# Side-chain swaps in an antibody Fv against a DUF1330 protein

The target is a DUF1330 domain-containing protein from Alphaproteobacteria.

Target sequence: MPTYIVGDIHISDPASYQAHLPRALATIARFGGRVVAGGGKIDLLEGDPMPERVFIIEFPTADAARRWYQSDDYQEALKTRLSASHGRVFLIEGNEISGAVPVAGLDAGKH

Starting Fv, numbered sequentially along each chain: VH: QVQLVQSGGGVVQPGRSLKLSCLASGYTITFFIMNWVKQRPGRGLEWIGRINVDEGSTHYNQDFKDRFTISRDKSKNTLYLQMNSLRPEDTAVYYCARTLAIGLKDWGQGTLVTVSS VL: DIQMTQSPSTLSASVGDRVTITCKASENVGNLVSWYQQKPGKAPKLLIYGASKLQTGVPSRFSGSGSGTDFTLTISSLQPDDFATYYCGQSLSYPLTFGQGTKVEVK

All structures and binding effects described here are computed, and none has been measured.

## Trial 1

What does heavy-chain D54P do to the starting design, our first baseline? Predicted affinity falls sharply. In CDR-H2, D54 packs against target R67 and forms a salt bridge with it, whereas the variant has no reliable pose. Proline removes the charge and restricts the backbone, and either could explain the loss.

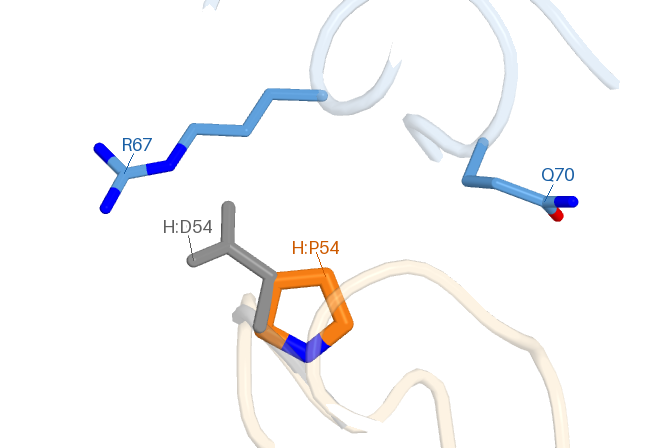
Heavy-chain D54P near target R67 and Q70, with the old side chain gray, the new one orange and target residues blue. Throughout, dashed lines are the polar contacts of just the one model drawn; only those that persist from model to model count as bonds in the text.

## Trial 2

How does heavy-chain F32Q fare alongside light-chain L32M? Predicted binding is weaker. Heavy-chain F32 in CDR-H1 only grazes target Q70, and glutamine makes no lasting contact. Light-chain L32 in CDR-L1 rests on target K79 and L82, while methionine keeps only L82. Reduced packing may contribute, though either swap could be responsible.

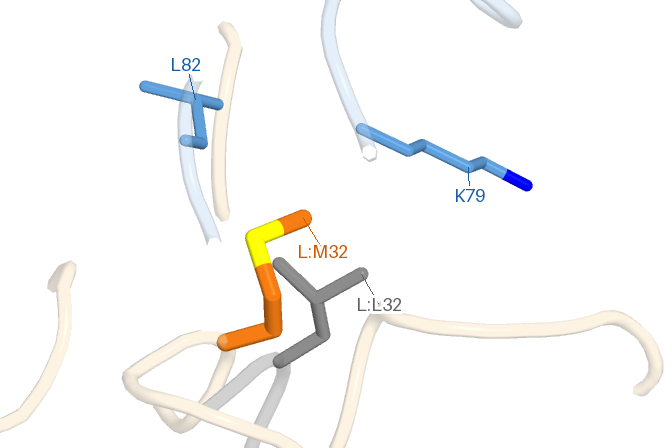
Light-chain L32M with target K79 and L82.

## Trial 3

What follows from heavy-chain N52L/E55D with light-chain N31F? The set is predicted to be very damaging, and its pose is uncertain. In the baseline, heavy-chain N52 hydrogen-bonds to target D72 and the Q70 backbone, and light-chain N31 to the target L82 backbone. Neither leucine nor phenylalanine has a side chain that can do this. Heavy-chain E55 lies against target S71, and aspartate retains its negative charge, potentially unfavorable beside target D72.

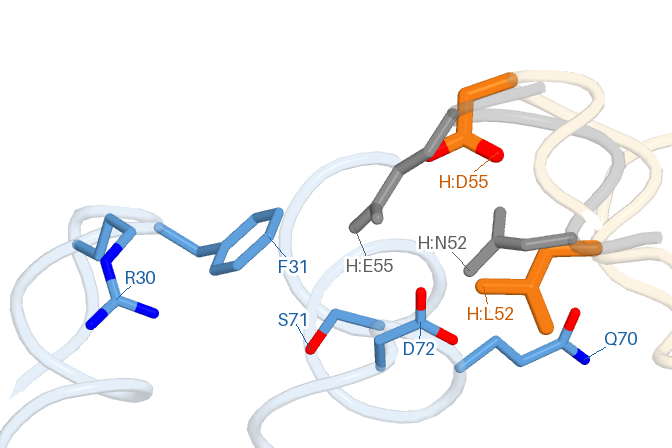
Heavy-chain N52L/E55D with target R30, F31, Q70, S71 and D72.

## Trial 4

What about heavy-chain A101V with light-chain L32A/L92I? This variant underperforms badly in silico, with no dependable pose. Heavy-chain A101 in CDR-H3 lightly touches target Y69 and Q75, and light-chain L92 in CDR-L3 bonds to target K79 through its backbone. The branched replacements might crowd these spots, while alanine at light-chain 32 offers less surface to target K79 and L82.

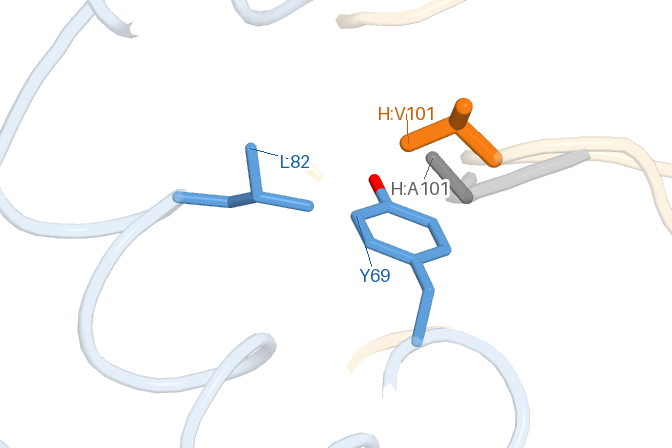
Heavy-chain A101V with target Y69 and L82.

## Trial 5

Does light-chain S91N make a difference? It is predicted to be tolerated, with little change, and the baseline stays. Serine and asparagine both just brush target K79, suggesting that neither contributes much from this CDR-L3 position.

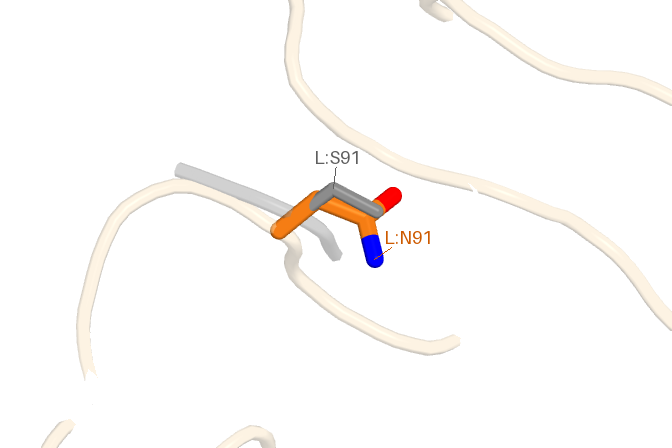
Light-chain S91N, with no target residue near enough to draw.

## Trial 6

How does light-chain L32Y/K53L compare? Predicted affinity drops steeply, and the Fv cannot be placed with confidence. Tyrosine puts a larger ring with a hydroxyl where leucine met target K79 and L82. The other swap removes a CDR-L2 charge that only skims target H86. Their effects cannot be separated.

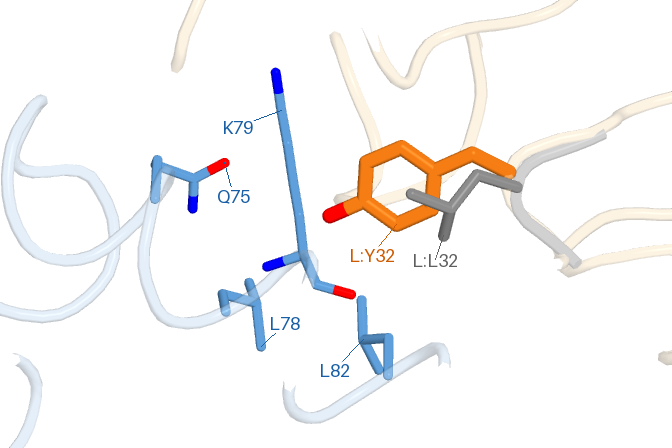
Light-chain L32Y, overlaid on the baseline pose, with target Q75, L78, K79 and L82.

## Trial 7

What happens with heavy-chain D54N and light-chain S93R? Predicted binding weakens, and the pose is unreliable. Asparagine resembles aspartate in shape but cannot form the salt bridge to target R67. Arginine also brings positive charge to a position bordering target K79. Both swaps plausibly worsen the charge match.

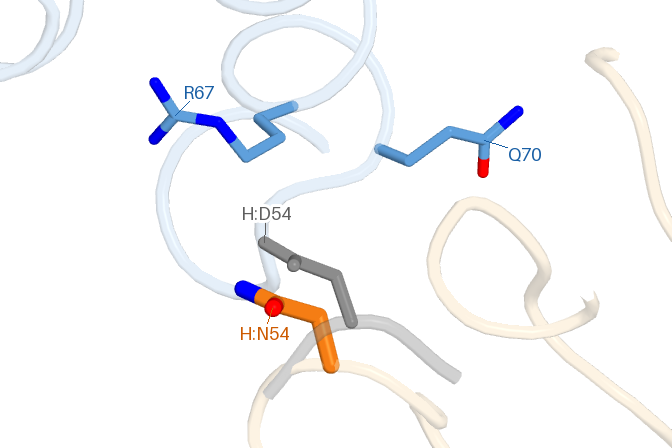
Heavy-chain D54N with target R67 and Q70.

## Trial 8

Where does heavy-chain E55P with light-chain N31S/S93K lead? It underperforms the baseline in silico. Proline removes the like charge near target D72, but gives up packing on S71 and merely grazes Q70, which heavy-chain N52 now packs against. Light-chain S31 loses the hydrogen bond to the target L82 backbone, and K93, like the serine before it, hardly reaches target K79. The lost contacts may outweigh any relief of repulsion.

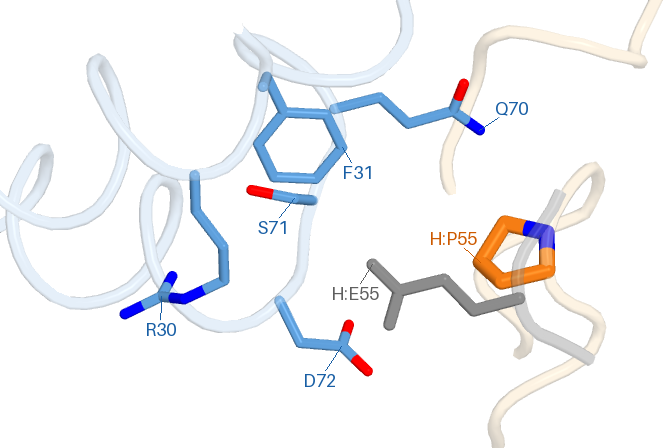
Heavy-chain E55P with target R30, F31, Q70, S71 and D72.

## Trial 9

What is the effect of light-chain G30L? Predicted affinity rises, and this becomes the baseline. Glycine has no steady target contact, whereas leucine reaches from CDR-L1 to pack on target S83. Neighboring light-chain N31 now packs there too. This lone swap probably helps by covering more of that helical surface.

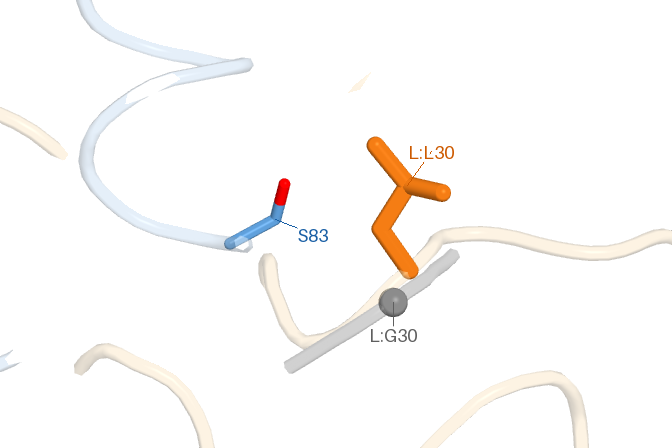
Light-chain G30L with target S83.

## Trial 10

How do heavy-chain I29L/I102L and light-chain L32F perform together? Predicted binding is weaker. Heavy-chain 29 stays out of contact. Heavy-chain L102 adds target K79 to its packing on L82, and light-chain F32 adds target L82 to K79. However, light-chain L30 and N31 both stop packing on target S83, so the local gains may come at the neighbors' expense.

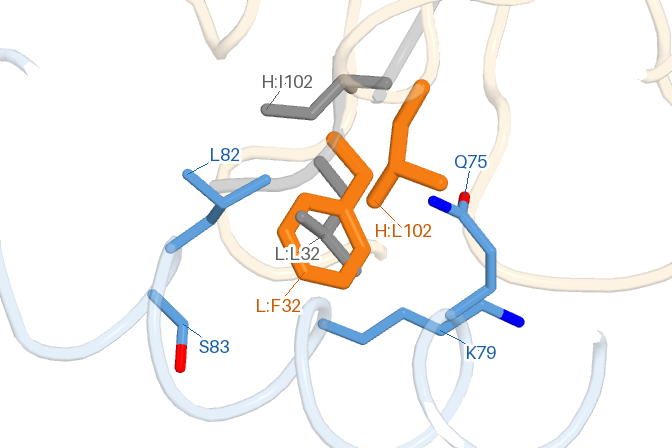
Light-chain L32F and heavy-chain I102L with target Q75, K79, L82 and S83.

## Trial 11

What comes of heavy-chain F32H with light-chain L92F/S93L? The combination is predicted to be damaging. Heavy-chain 32 still grazes target Q70, light-chain 92 keeps its backbone bond to target K79, and light-chain 93 loses only a faint touch on K79. These contacts do not explain the decline.

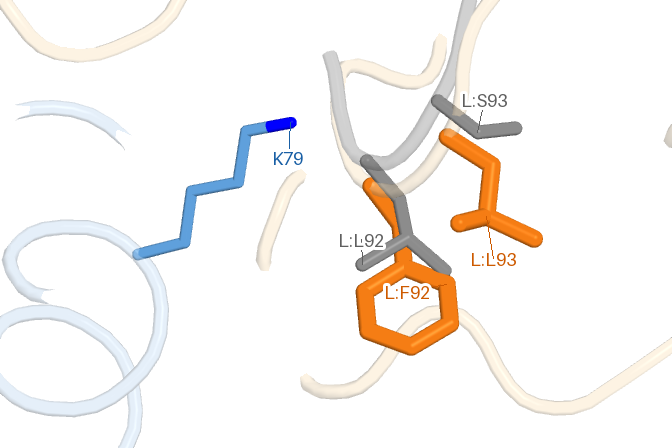
Light-chain L92F/S93L with target K79.

## Trial 12

Does heavy-chain T30E/F32M with light-chain L32F shift the result? Predicted affinity holds about level, and the baseline is retained. Heavy-chain E30 turns a glancing contact with target R67 into a salt bridge, while M32 loses a light touch on target Q70. Light-chain F32 keeps the packing on target K79, but N31 no longer packs on target S83. Gains and losses may cancel.

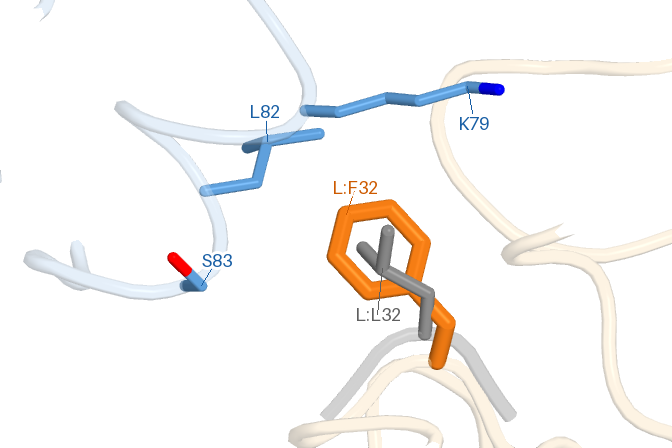
Light-chain L32F with target K79, L82 and S83.

## Trial 13

What do heavy-chain T58L/I102M and light-chain K53R bring? They outperform the baseline in silico, and all are carried forward. Heavy-chain I102 packs only on target L82, while flexible methionine lies along Q75, L78, K79 and L82. Light-chain R53 turns lysine's marginal contacts into a hydrogen bond to the target S85 backbone and packing on H86. Heavy-chain 58 remains out of contact. Either set of new contacts could account for the gain.

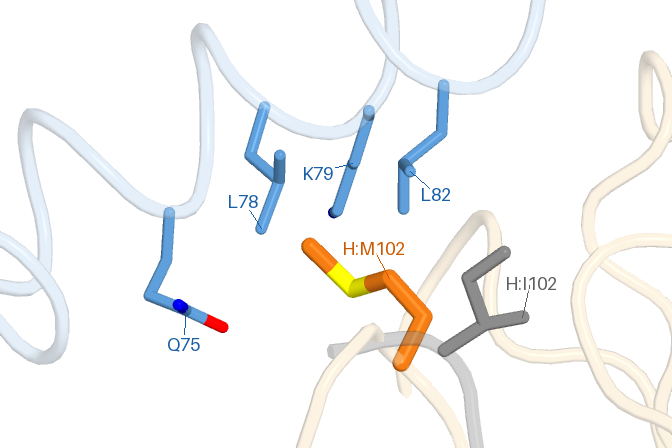
Heavy-chain I102M with target Q75, L78, K79 and L82.

## Trial 14

How does heavy-chain F32M do with light-chain Q55H? Predicted binding is stronger, so both join the baseline. Methionine just reaches target Q70, where phenylalanine now had no steady contact, and light-chain 55 makes none before or after. Heavy-chain F31 gains a backbone hydrogen bond to target Q70. A subtle adjustment of CDR-H1 is a possible cause, though neither swap is tested alone.

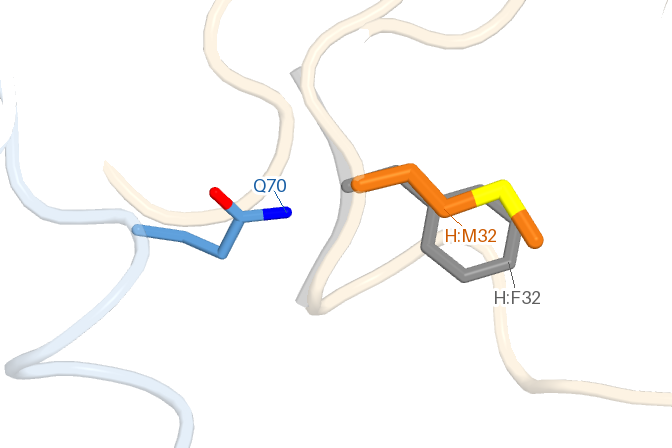
Heavy-chain F32M with target Q70.

## Trial 15

What results from heavy-chain R50G with light-chain L32T? Predicted affinity falls a long way. Glycine abolishes the salt bridge from CDR-H2 to target D72. Threonine barely reaches target K79, where leucine packed on both K79 and L82, and light-chain L30 loses target S83. New packing of heavy-chain Y27 on target R66 and heavy-chain L100 on target Y69 apparently cannot compensate.

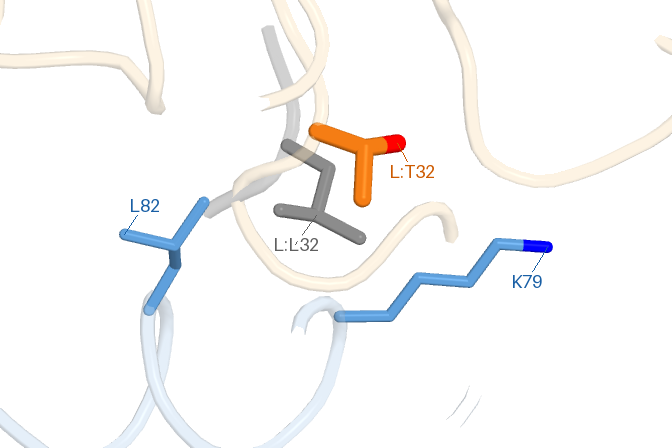
Light-chain L32T with target K79 and L82.

## Trial 16

How does heavy-chain T28S/F31Y/G103R fare? It is predicted to be advantageous and becomes the baseline. Heavy-chain Y31 keeps phenylalanine's packing on target D63, R66 and R67 and its backbone bond to Q70, and adds a hydrogen bond to D63. Heavy-chain 28 and 103 have no steady contacts before or after. The tyrosine hydroxyl is a plausible but unisolated source of the gain. That gain comes despite lost contacts from heavy-chain I33 and M102 to target Q70 and L78, respectively, and from light-chain R53 to the target L82 backbone.

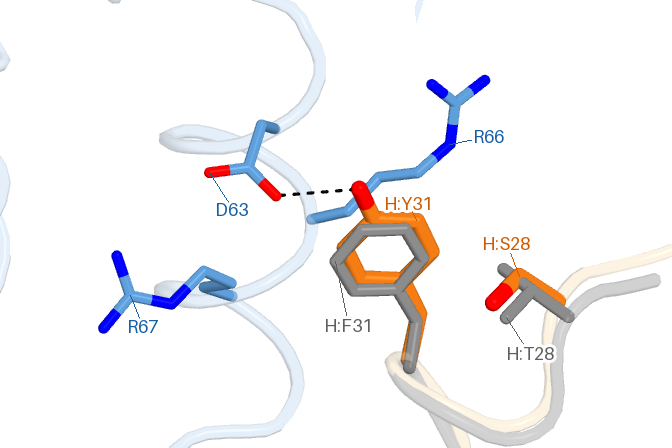
Heavy-chain F31Y/T28S with target D63, R66 and R67.

## Trial 17

Does light-chain L92W change anything? Predicted binding is essentially unchanged, and the swap is not kept. Tryptophan preserves the backbone hydrogen bond to target K79 and adds packing against it. The extra bulk seems to fit without adding much.

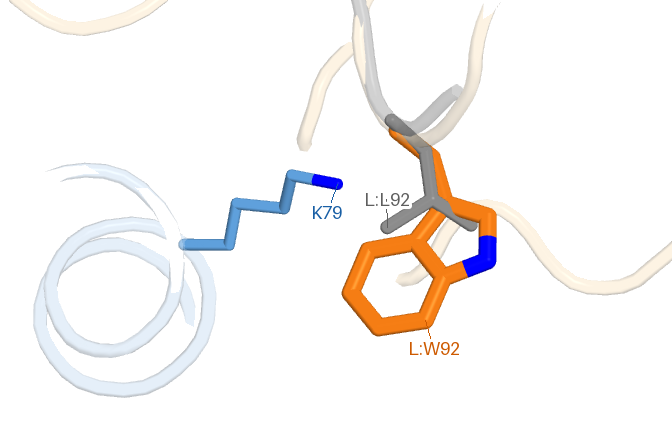
Light-chain L92W with target K79.

## Trial 18

What does heavy-chain N52V/D54N/S57A do? Predicted binding is far weaker. Valine packs on target Q70 but loses the hydrogen bonds to its backbone and to D72. Asparagine loses the salt bridge to target R67, and alanine loses serine's hydrogen bond to D72. Heavy-chain Y27 and Y31 also shed contacts, while I33 and M102 regain packing on target Q70 and L78. Packing seems a poor substitute for this polar network.

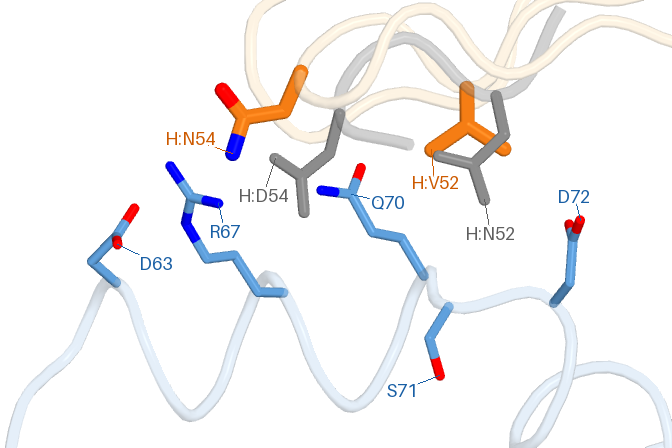
Heavy-chain N52V/D54N with target D63, R67, Q70, S71 and D72.

## The resulting design

The best design overall comes from trial 16. It carries heavy-chain T28S/F31Y/F32M/T58L/I102M/G103R and light-chain G30L/K53R/Q55H. Its predicted binding is far stronger than that of the starting design, and its interface is modelled with confidence.

Final sequence: VH: QVQLVQSGGGVVQPGRSLKLSCLASGYSITYMIMNWVKQRPGRGLEWIGRINVDEGSLHYNQDFKDRFTISRDKSKNTLYLQMNSLRPEDTAVYYCARTLAMRLKDWGQGTLVTVSS VL: DIQMTQSPSTLSASVGDRVTITCKASENVLNLVSWYQQKPGKAPKLLIYGASRLHTGVPSRFSGSGSGTDFTLTISSLQPDDFATYYCGQSLSYPLTFGQGTKVEVK

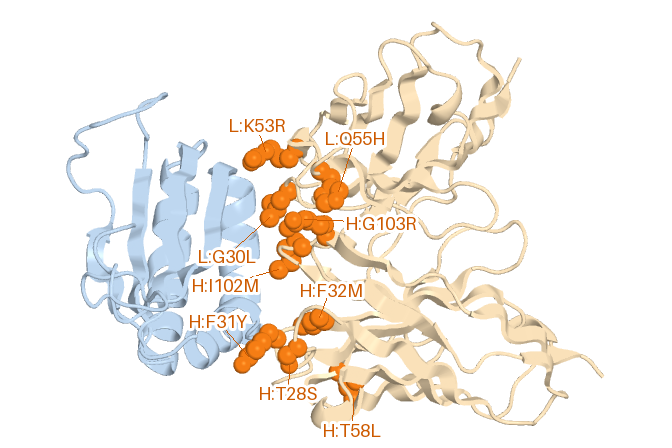
The whole final complex, with the target pale blue, the binder pale orange and side chains that differ from the start as orange spheres.

## What this target wants from a binder

Around target R67, Q70 and D72, on a largely helical face, the predictions favor matched charges and hydrogen bonds. Heavy-chain R50, N52 and S57 engage D72, and heavy-chain D54 pairs with R67. Nearby, they favor an aromatic ring at heavy-chain 31 against target D63, R66 and R67, probably tyrosine for its hydroxyl, with heavy-chain Y27 also bonding to R66.

From target Q75 to S83, they favor aliphatic packing: heavy-chain I33 on Q75, heavy-chain M102 across Q75, K79 and L82, light-chain L32 on K79 and light-chain L30 on S83. Of the retained swaps, only light-chain G30L is shown to help on its own. Light-chain N31 supplies a hydrogen bond to the target L82 backbone, and light-chain R53 reaches target H86. Light-chain 92 bonds to target K79 through its backbone and accepts leucine or tryptophan.

The predictions argue against stripping charges or hydrogen-bonding groups from CDR-H2, putting proline there, shrinking light-chain L32 or giving up the packing on target S83. Most of these warnings come from combined swaps, so the role of each residue remains an inference.